Nanobody substitutions against a Solobacterium tRNA-binding protein

The site on this tRNA-binding protein from Solobacterium poses a problem of mixed chemistry. Lysines and an arginine share the surface with acidic, aliphatic and sulfur-containing side chains, many of them on loops. A binder has to cover the nonpolar parts while leaving each charge either a partner or access to water.

Target sequence: MAAEVKKEVSFDVFGQLDFRAGTILKVEDVEKSTKLTKLTVDLGEEEPRTIVCSLREVREDYQSVAGKQALFLVNLAPRKIMGIESHGMLVTLGYDDGIADTLLFPEHPLPNGTRAS

Starting nanobody: DVQLVESGGGLVQPGGSLRLSCAASESISGVYLMAWYRQGPGEQRELVAVIYHFGATEYADSVKGRFTISRDNAKNMVYLLMSNLRPEDTAVYYCNRGDEDPWGQGTQVTVSS

The two are predicted to dock like this:
Amino acid sequence: MAAEVKKEVSFDVFGQLDFRAGTILKVEDVEKSTKLTKLTVDLGEEEPRTIVCSLREVREDYQSVAGKQALFLVNLAPRKIMGIESHGMLVTLGYDDGIADTLLFPEHPLPNGTRAS
Amino acid sequence: DVQLVESGGGLVQPGGSLRLSCAASESISGVYLMAWYRQGPGEQRELVAVIYHFGATEYADSVKGRFTISRDNAKNMVYLLMSNLRPEDTAVYYCNRGDEDPWGQGTQVTVSS
């Protein structure tokens, strides 16, 4: 049975979120954490971003995401997570439903930084 | 800035238990992690326990199996349940959003026979 739908939001709320395609260049463990993964992500910007996520905790085969394109929320304020400054969030499916996390892939390869709508 | 107020410390005998509380002035449901740290006399502040927004927890080896971190987002509270306390657990305990300013004043835990 699917989870109950959250409260309705206006289209304006959706419009404030900036989701983009990016390529995961590296997948590294976070020192002193058994739960966190550090991603180096090419989002079509001058330099790649560091994004901390929980893939190690929520799926067995977390190293295999290296080289893949996925969906990222890019306009989160940067924050320090276990000593690492993280710039954005990897968007996945499954965690809240008790399913091993899976990525959202573009149907076809895209230029990095391509925006969702 | 968020204000963090720790409480629940005190004097306890070895083998005893205490529950520490951390009240946050801003919502904690939107933060990536909350953590407890401790600092003994003349020592560096050390990480004790972490709870992530996705519910997973991590603990320092020295407290694993004895301490439990939890959070109540509705009340804006983080807790540390400490069991089977030892003299080496004596410290000022702080909660924080991941080693970031500002820090609260902490709450003293003293374990002595």
């Amino acid at each position: 049975m699917a989870a109950e739908v959250k409260k309705e939001v206006s289209f304006d709320v959706f419009g404030q979120l900036d989701f983009r395609a990016g390529t995961i260049l590296k997948v590294e463990d976070v020192e002193k954490s058994t739960k966190l993964t550090k991603l180096t992500v090419d989002l079509g910007e001058e330099e790649p971003r560091t994004i901390v996520c929980s893939l190690r905790e929520v799926r067995e085969d977390y190293q295999s995401v290296a080289g893949k394109q996925a969906l990222f929320l890019v306009n989160l304020a940067p924050r320090k997570i276990m000593g690492i400054e993280s710039h954005g969030m990897l968007v996945t499916l499954g965690y809240d439903d008790g399913i091993a996390d899976t990525l959202l892939f573009p149907e076809h390869p895209l230029p990095n930084g391509t925006r969702a709508s | 800035d968020v204000q963090l107020v720790e409480s629940g410390g005190g004097l306890v005998q070895p083998g005893g238990s205490l529950r520490l509380s951390c009240a946050a002035s801003e919502s904690i449901s939107g933060v990536y992690l909350m953590a407890w740290y401790r600092q003994g006399p003349g020592e560096q502040r050390e990480l004790v326990a972490v709870i992530y927004h996705f519910g997973a927890t991590e603990y320092a080896d020295s407290v694993k199996g004895r301490f439990t971190i939890s959070r109540d987002n509705a009340k804006n509270m983080v807790y540390l349940l400490m069991s089977n306390l030892r003299p080496e657990d004596t410290a000022v305990y702080y909660c924080n959003r991941g080693d970031e300013d500002p820090w609260g004043q902490g709450t003293q835990v003293t374990v002595s026979s």

All structures here are computed, and all outcomes are estimates from the modelled interface rather than measurements. Numbering is sequential along each chain and follows no antibody scheme. Each candidate is made from the running best, initially the starting nanobody, which cannot be placed reliably on the target.

1. The Y52L mutant, altered in CDR2, is predicted to bind the target less avidly than the starting nanobody. Leucine removes an aromatic ring and a hydroxyl, but neither design has a dependable pose, so contacts cannot explain the decline. The starting nanobody remains the running best.

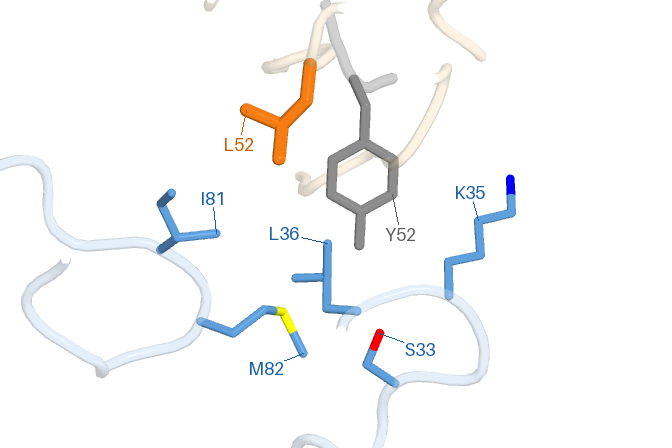
Y52L, with the old side chain in gray, the new one in orange and target residues Ser33, Lys35, Leu36, Ile81 and Met82 in blue. Only one of the repeated predictions is pictured each time, with dashes for its possible hydrogen bonds; the description keeps to bonds found in a majority of the models.

2. The computed effect of H53R, in CDR2, on binding is positive. The nanobody now takes a defined position, with Arg53 lying against target Tyr95 and its backbone hydrogen bonding to target Glu57 and Tyr95. Arginine's long, flexible side chain may reach the tyrosine ring while letting the loop settle. H53R is carried forward.

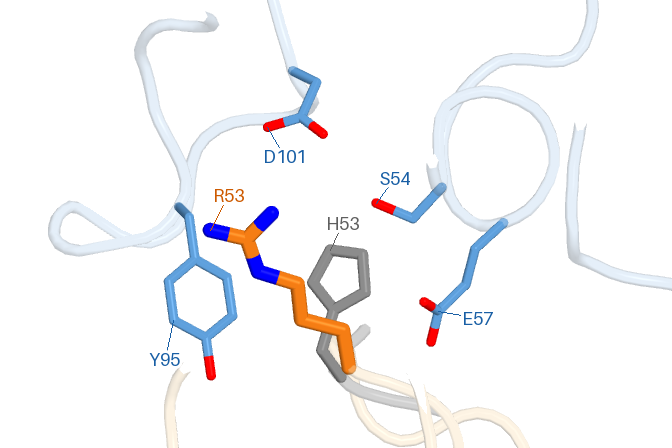
H53R near target Ser54, Glu57, Tyr95 and Asp101, with the old binder laid onto the new pose.

3. For the variant with S29N and Y32Q, both in CDR1, the predicted affinity declines. The backbone of binder Ser29 bonds to target Tyr95, whereas Asn29 has no lasting contact. Binder Tyr32 bonds to the target's Val52 backbone and covers Val52, Cys53, Ser54 and Ile81; Gln32 bonds to Ser54 and packs only against Ile81. Binder Arg53 also loses its backbone hydrogen bonds. Reduced nonpolar coverage is a plausible cost, though either substitution could be responsible.

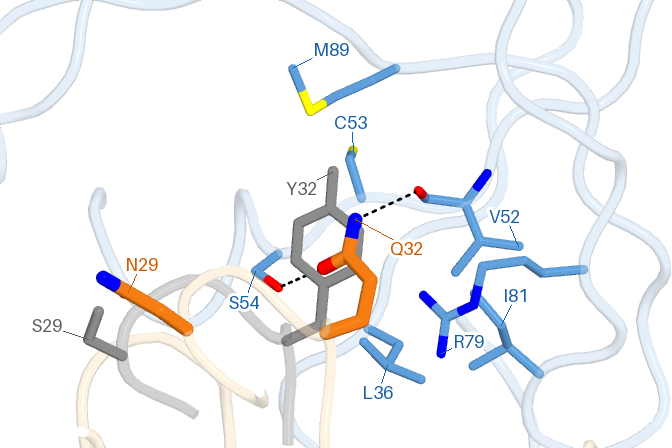
S29N and Y32Q, with target residues including Val52, Cys53, Ser54 and Ile81.

4. With F54L and A56I in CDR2, the modelled complex is likely far looser than with the running best. Binder Phe54 rests against target Glu57, Val58, Tyr95 and Asp101, and binder Ala56 against target Lys35 and Glu57, each also bonding to Glu57 through its backbone. The candidate has no reliable placement. Losing the ring, crowding the loop with isoleucine, or both may unseat CDR2.

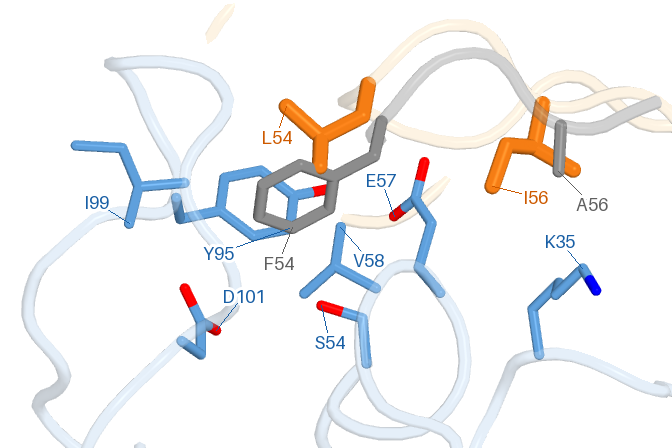
F54L and A56I, with target residues including Lys35, Glu57, Val58 and Tyr95.

5. The Y52F mutant is expected to bind far less avidly than the running best. Binder Tyr52 hydrogen bonds to target Ser33 and lies against target Lys35, Leu36 and Glu57. Phenylalanine lacks only the hydroxyl, yet the pose becomes uncertain, which suggests that the bond to Ser33 helps anchor the nanobody.

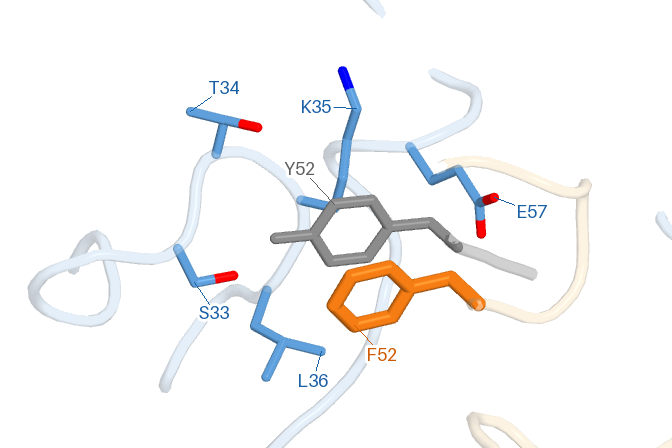
Y52F beside target Ser33, Thr34, Lys35, Leu36 and Glu57.

6. The effect of D99T, in CDR3, on predicted binding is negative. Binder Asp99 only grazes target Lys80, but with threonine the nanobody has no settled position. So faint a contact does not explain the result, although a negative charge may help at longer range near the target's basic residues.

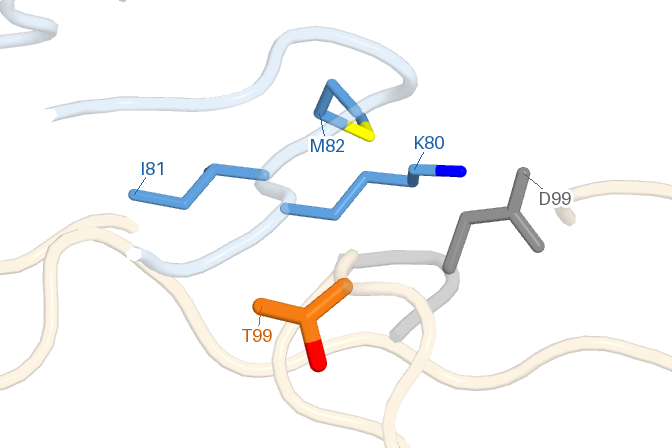
D99T laid onto the earlier design's pose, near target Lys80, Ile81 and Met82.

7. For the E100L variant, also in CDR3, the computed affinity declines sharply. Binder Glu100 lies along target Arg79 and forms a salt bridge with it. Leucine cannot pair with that charge, which probably accounts for the candidate's lack of a convincing pose.

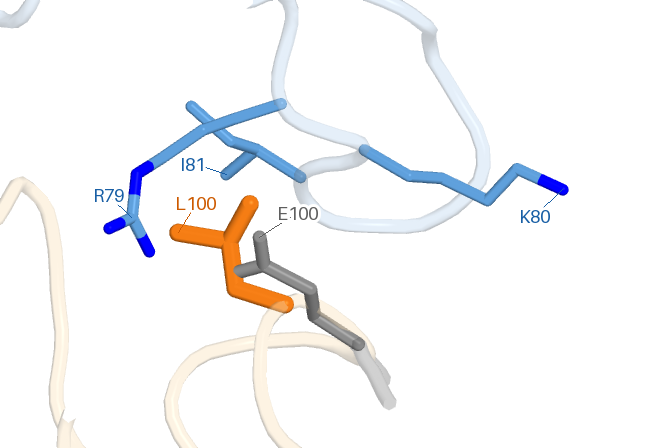
E100L laid onto the earlier design's pose, near target Arg79, Lys80 and Ile81.

8. The complex formed by the target and the binder bearing Y52E is predicted to be far looser than with the running best. No dependable pose remains. Glutamate can accept hydrogen bonds, but it has no ring to set against target Lys35 and Leu36, and it may repel target Glu57. Polarity alone seems insufficient here.

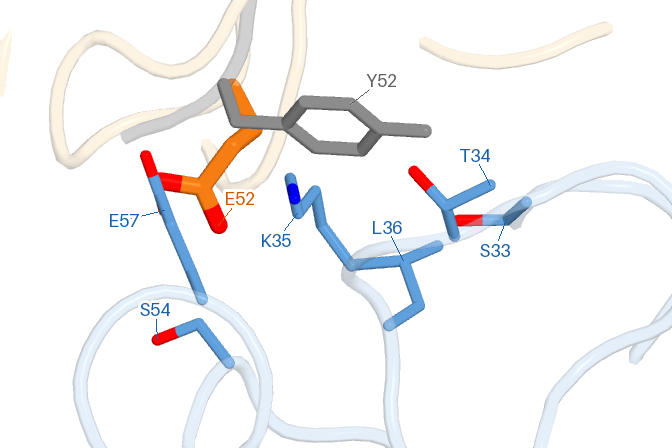
Y52E overlaid on the earlier pose, with target residues including Ser33, Lys35, Leu36 and Glu57.

9. The R53Y mutant should, by prediction, bind less avidly than the running best. Binder Arg53 engages target Glu57 and Tyr95, whereas the tyrosine candidate cannot be placed with confidence. Histidine also leaves the pose unresolved, so a rigid ring may fit this part of CDR2 poorly.

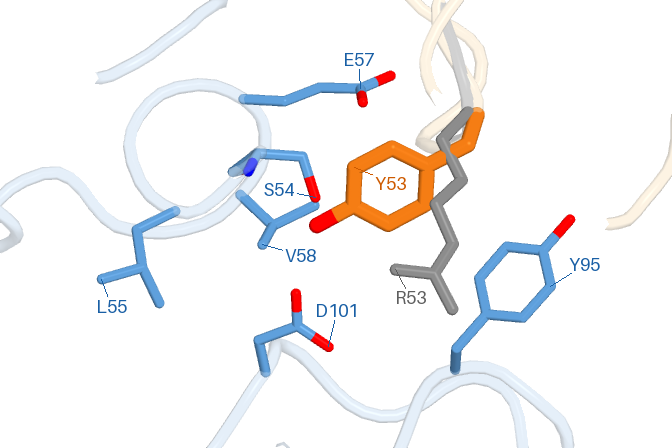
R53Y overlaid on the earlier pose, with target residues including Glu57, Tyr95 and Asp101.

10. The modelled effect of L33I, in CDR1, on binding is negative. Binder Leu33 touches target Leu36 and Met82, while Ile33 reaches only Met82. Neighbouring binder Tyr32 also loses its bond to the target's Val52 backbone. The isomers are similarly hydrophobic, so the cost probably comes from branching closer to the main chain.

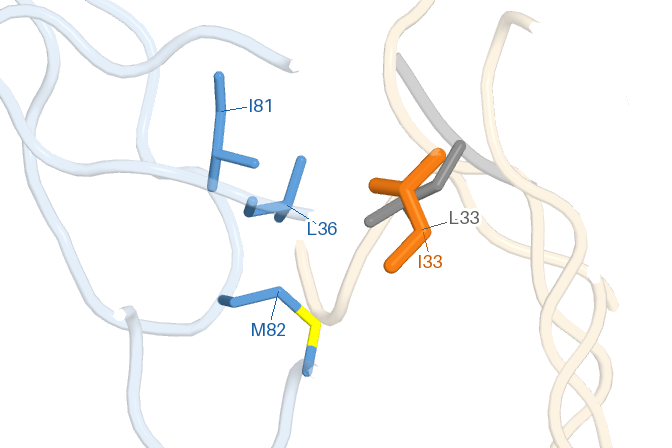
L33I beside target Leu36, Ile81 and Met82.

11. For the variant with Y52Q and R53F, the predicted affinity falls steeply. These substitutions remove the tyrosine that bonds to target Ser33 and the arginine that lies against target Tyr95, and no clear binding arrangement survives. Their shares cannot be separated, but both positions are sensitive when changed alone.

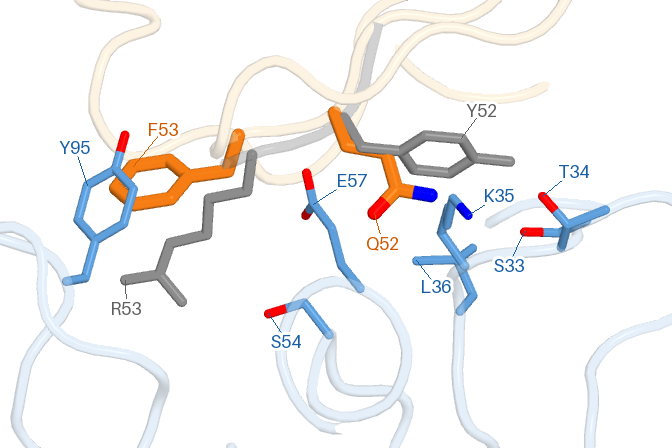
Y52Q and R53F overlaid on the earlier pose, with target residues including Ser33, Lys35, Glu57 and Tyr95.

12. With R53F and E100W, the computed complex is likely much looser than with the running best. Aromatic rings replace the binder's partners for target Tyr95 and Arg79, and the pose becomes unreliable. Tryptophan cannot restore the salt bridge to Arg79, though the CDR2 substitution may contribute as well.

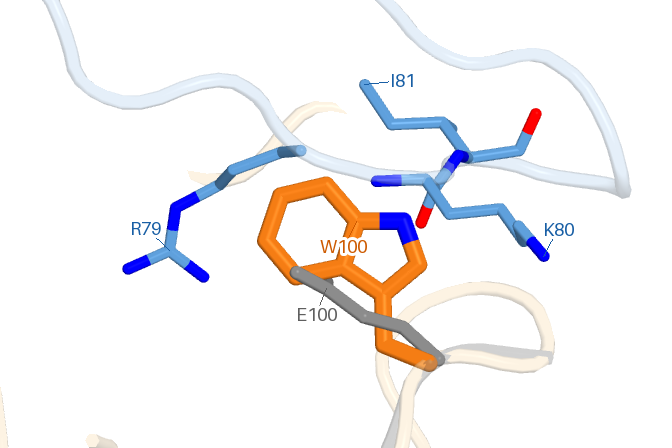
E100W overlaid on the earlier pose, near target Arg79, Lys80 and Ile81.

13. The R97D mutant, altered in CDR3, is expected to bind less avidly than the running best. Binder Arg97 sits close to the like charge of target Arg79, and Asp97 turns that apparent repulsion into a salt bridge. However, binder Glu100 loses its own bridge and packing with Arg79, and binder Leu33 leaves target Leu36. The new pair appears to displace a more useful arrangement.

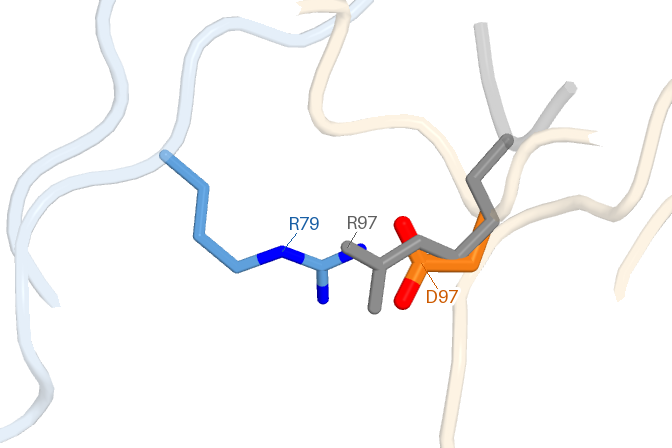
R97D beside target Arg79.

14. The predicted effect of S29G, in CDR1, on binding is positive. Glycine keeps the backbone hydrogen bond to target Tyr95. Target Ser54 meanwhile exchanges its contact with binder Tyr32 for packing against binder Arg53 and Phe54. Glycine's backbone freedom may let the loops seat more comfortably. S29G joins H53R in the running best.

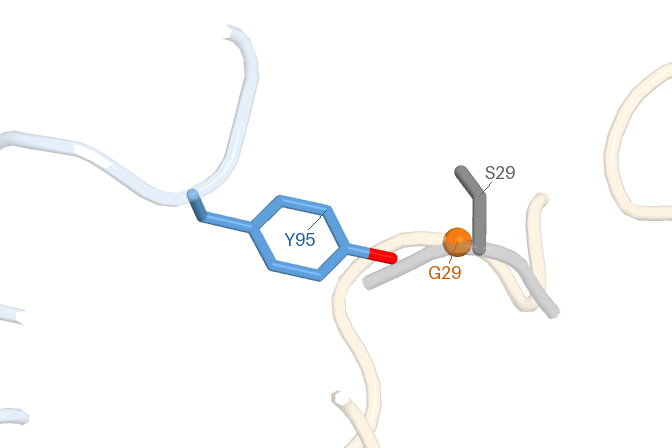
S29G beside target Tyr95.

15. For the variant with Y32L and E100D, the modelled affinity improves. Binder Leu32 gives up tyrosine's hydrogen bond but still covers target Val52, Cys53 and Ile81. The shorter Asp100 keeps the salt bridge to target Arg79 and adds packing against target Lys80 and a bond to its backbone. Hydrogen bonds from binder Arg53 and Asn73 to target Tyr95 disappear. A closer CDR3 fit may outweigh these losses, but neither substitution is tested alone. Both are carried forward.

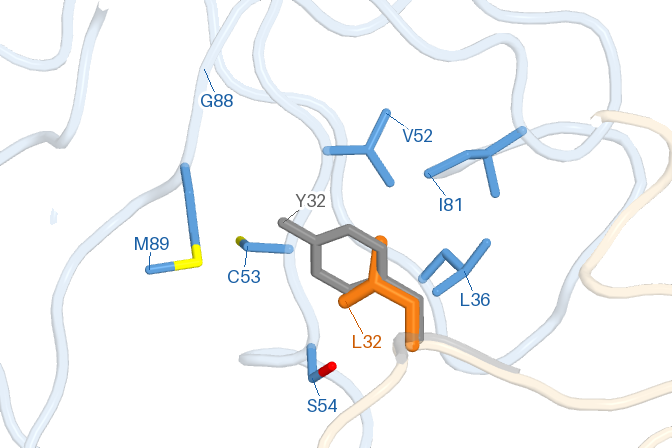
Y32L, with target residues including Val52, Cys53 and Ile81.

16. The complex with the binder bearing F54L is predicted to be looser than with the running best. Leucine keeps the backbone bond to target Glu57 and the packing against target Glu57, Val58 and Tyr95, but misses Ser54 and Asp101, which phenylalanine reaches. Binder Arg53 regains its bond to target Tyr95, and binder Asp99 pairs with target Lys80, yet these gains apparently do not replace the ring's broad surface.

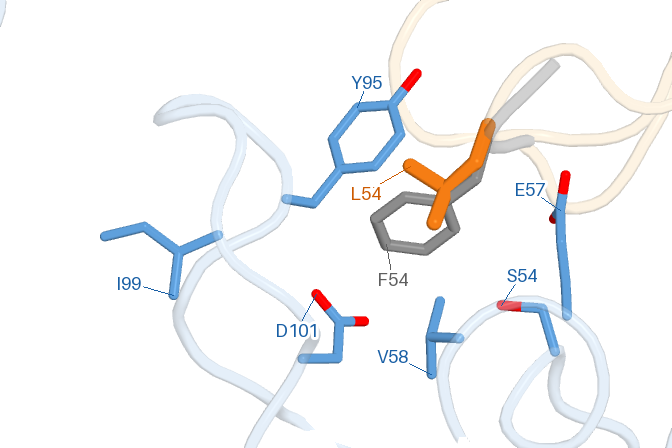
F54L among target Ser54, Glu57, Val58, Tyr95, Ile99 and Asp101.

17. The mutant with A56S and D99E is expected to bind more avidly than the running best. Binder Ser56 keeps alanine's contacts with target Lys35 and Glu57 and adds a side-chain hydrogen bond to Glu57. Where binder Asp99 merely brushes the target from Lys80 to Gly83, the longer Glu99 forms a salt bridge with target Lys32. The backbone bond from binder Arg53 to target Tyr95 also returns. Either substitution could supply the gain, and both are kept.

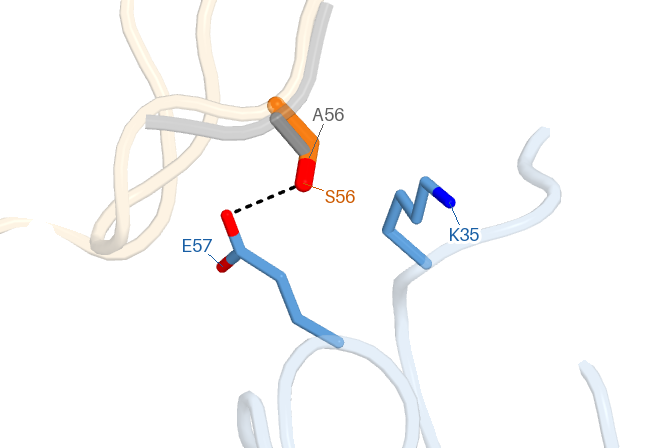
A56S beside target Lys35 and Glu57.

18. The combined effect of V50I in CDR2 and R97K in CDR3 on computed binding is negative. Binder Val50 sits against target Met82, which the larger isoleucine scarcely meets. Binder Lys97 retains the like charge near target Arg79 without arginine's packing. Binder Gly98 loses its main-chain bond with target Met82, and binder Leu33 leaves target Leu36. The fit around Met82 seems disturbed, through one substitution or both.

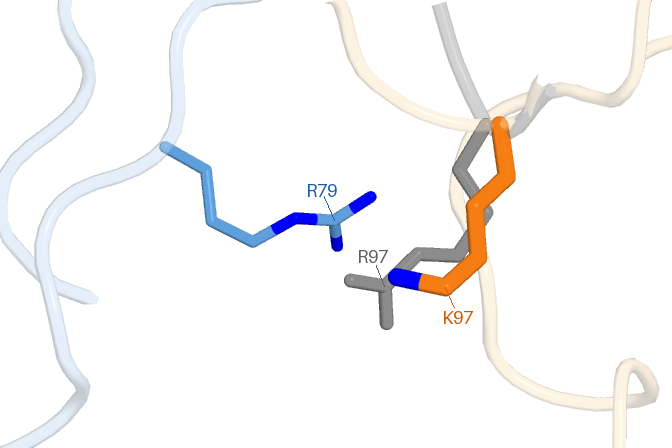
R97K beside target Arg79.

19. For the variant with F54M and D100Y, the predicted affinity declines greatly. Binder Met54, like leucine, fails to reach target Ser54 and Asp101. Binder Tyr100 still touches target Arg79 but lacks the salt bridge and the bond to the target's Lys80 backbone. Binder Leu33 also parts from target Leu36 and Met82. A new salt bridge from binder Arg53 to target Asp101 does not appear to compensate, and both substitutions may share the cost.

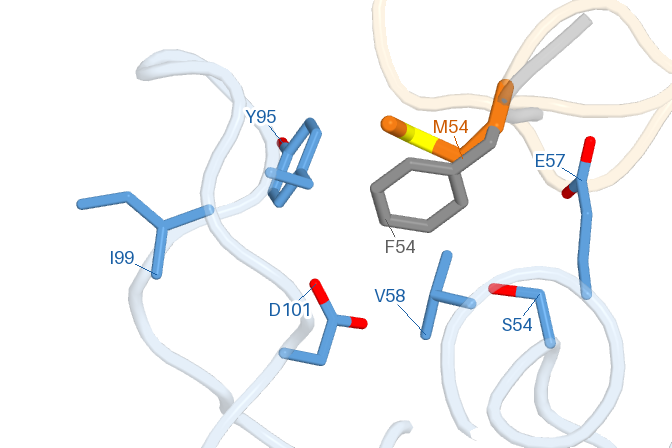
F54M among target Ser54, Glu57, Val58, Tyr95, Ile99 and Asp101.

The overall best is candidate 17, which carries S29G, Y32L, H53R, A56S, D99E and E100D. It is predicted to bind far better than the starting nanobody, with moderate confidence in the modelled interface.

Final nanobody: DVQLVESGGGLVQPGGSLRLSCAASESIGGVLLMAWYRQGPGEQRELVAVIYRFGSTEYADSVKGRFTISRDNAKNMVYLLMSNLRPEDTAVYYCNRGEDDPWGQGTQVTVSS

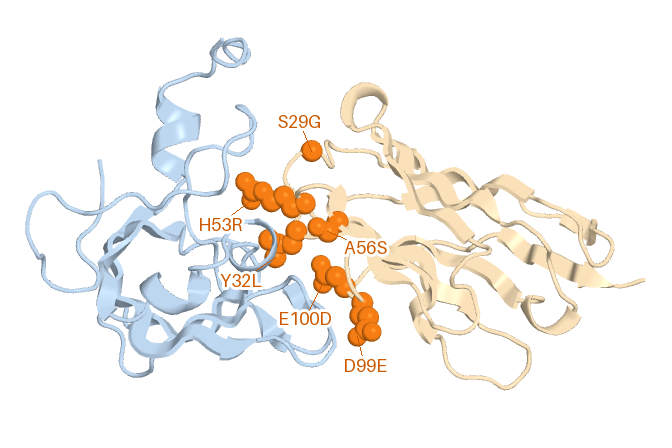
The whole final complex, with the target in pale blue, the binder in pale orange and side chains that differ from the start as orange spheres.

The predictions favor a CDR2 whose backbone bonds to target Glu57. Within that loop, they prefer Tyr52 with its hydroxyl on target Ser33, Arg53 against target Tyr95, the broad ring of Phe54, and a small residue such as serine at 56. In CDR3 they favor acids, with Glu99 reaching target Lys32 and Asp100 engaging target Arg79 and the Lys80 backbone, although each is introduced alongside another substitution.

For the nonpolar surface, the favored binder sets Leu32 against target Val52 and Cys53, and gathers Leu33, Val50 and framework Leu47 around target Met82. Glycine is preferred to serine at binder position 29, where the contact is through the backbone.

In the binder, the predictions argue against replacing Tyr52, putting a ring at 53, removing the ring at 54, or neutralizing 99 or 100. They also call for caution with conservative swaps such as L33I and obvious charge repairs such as R97D, since a locally sensible substitution can cost contacts elsewhere in the interface.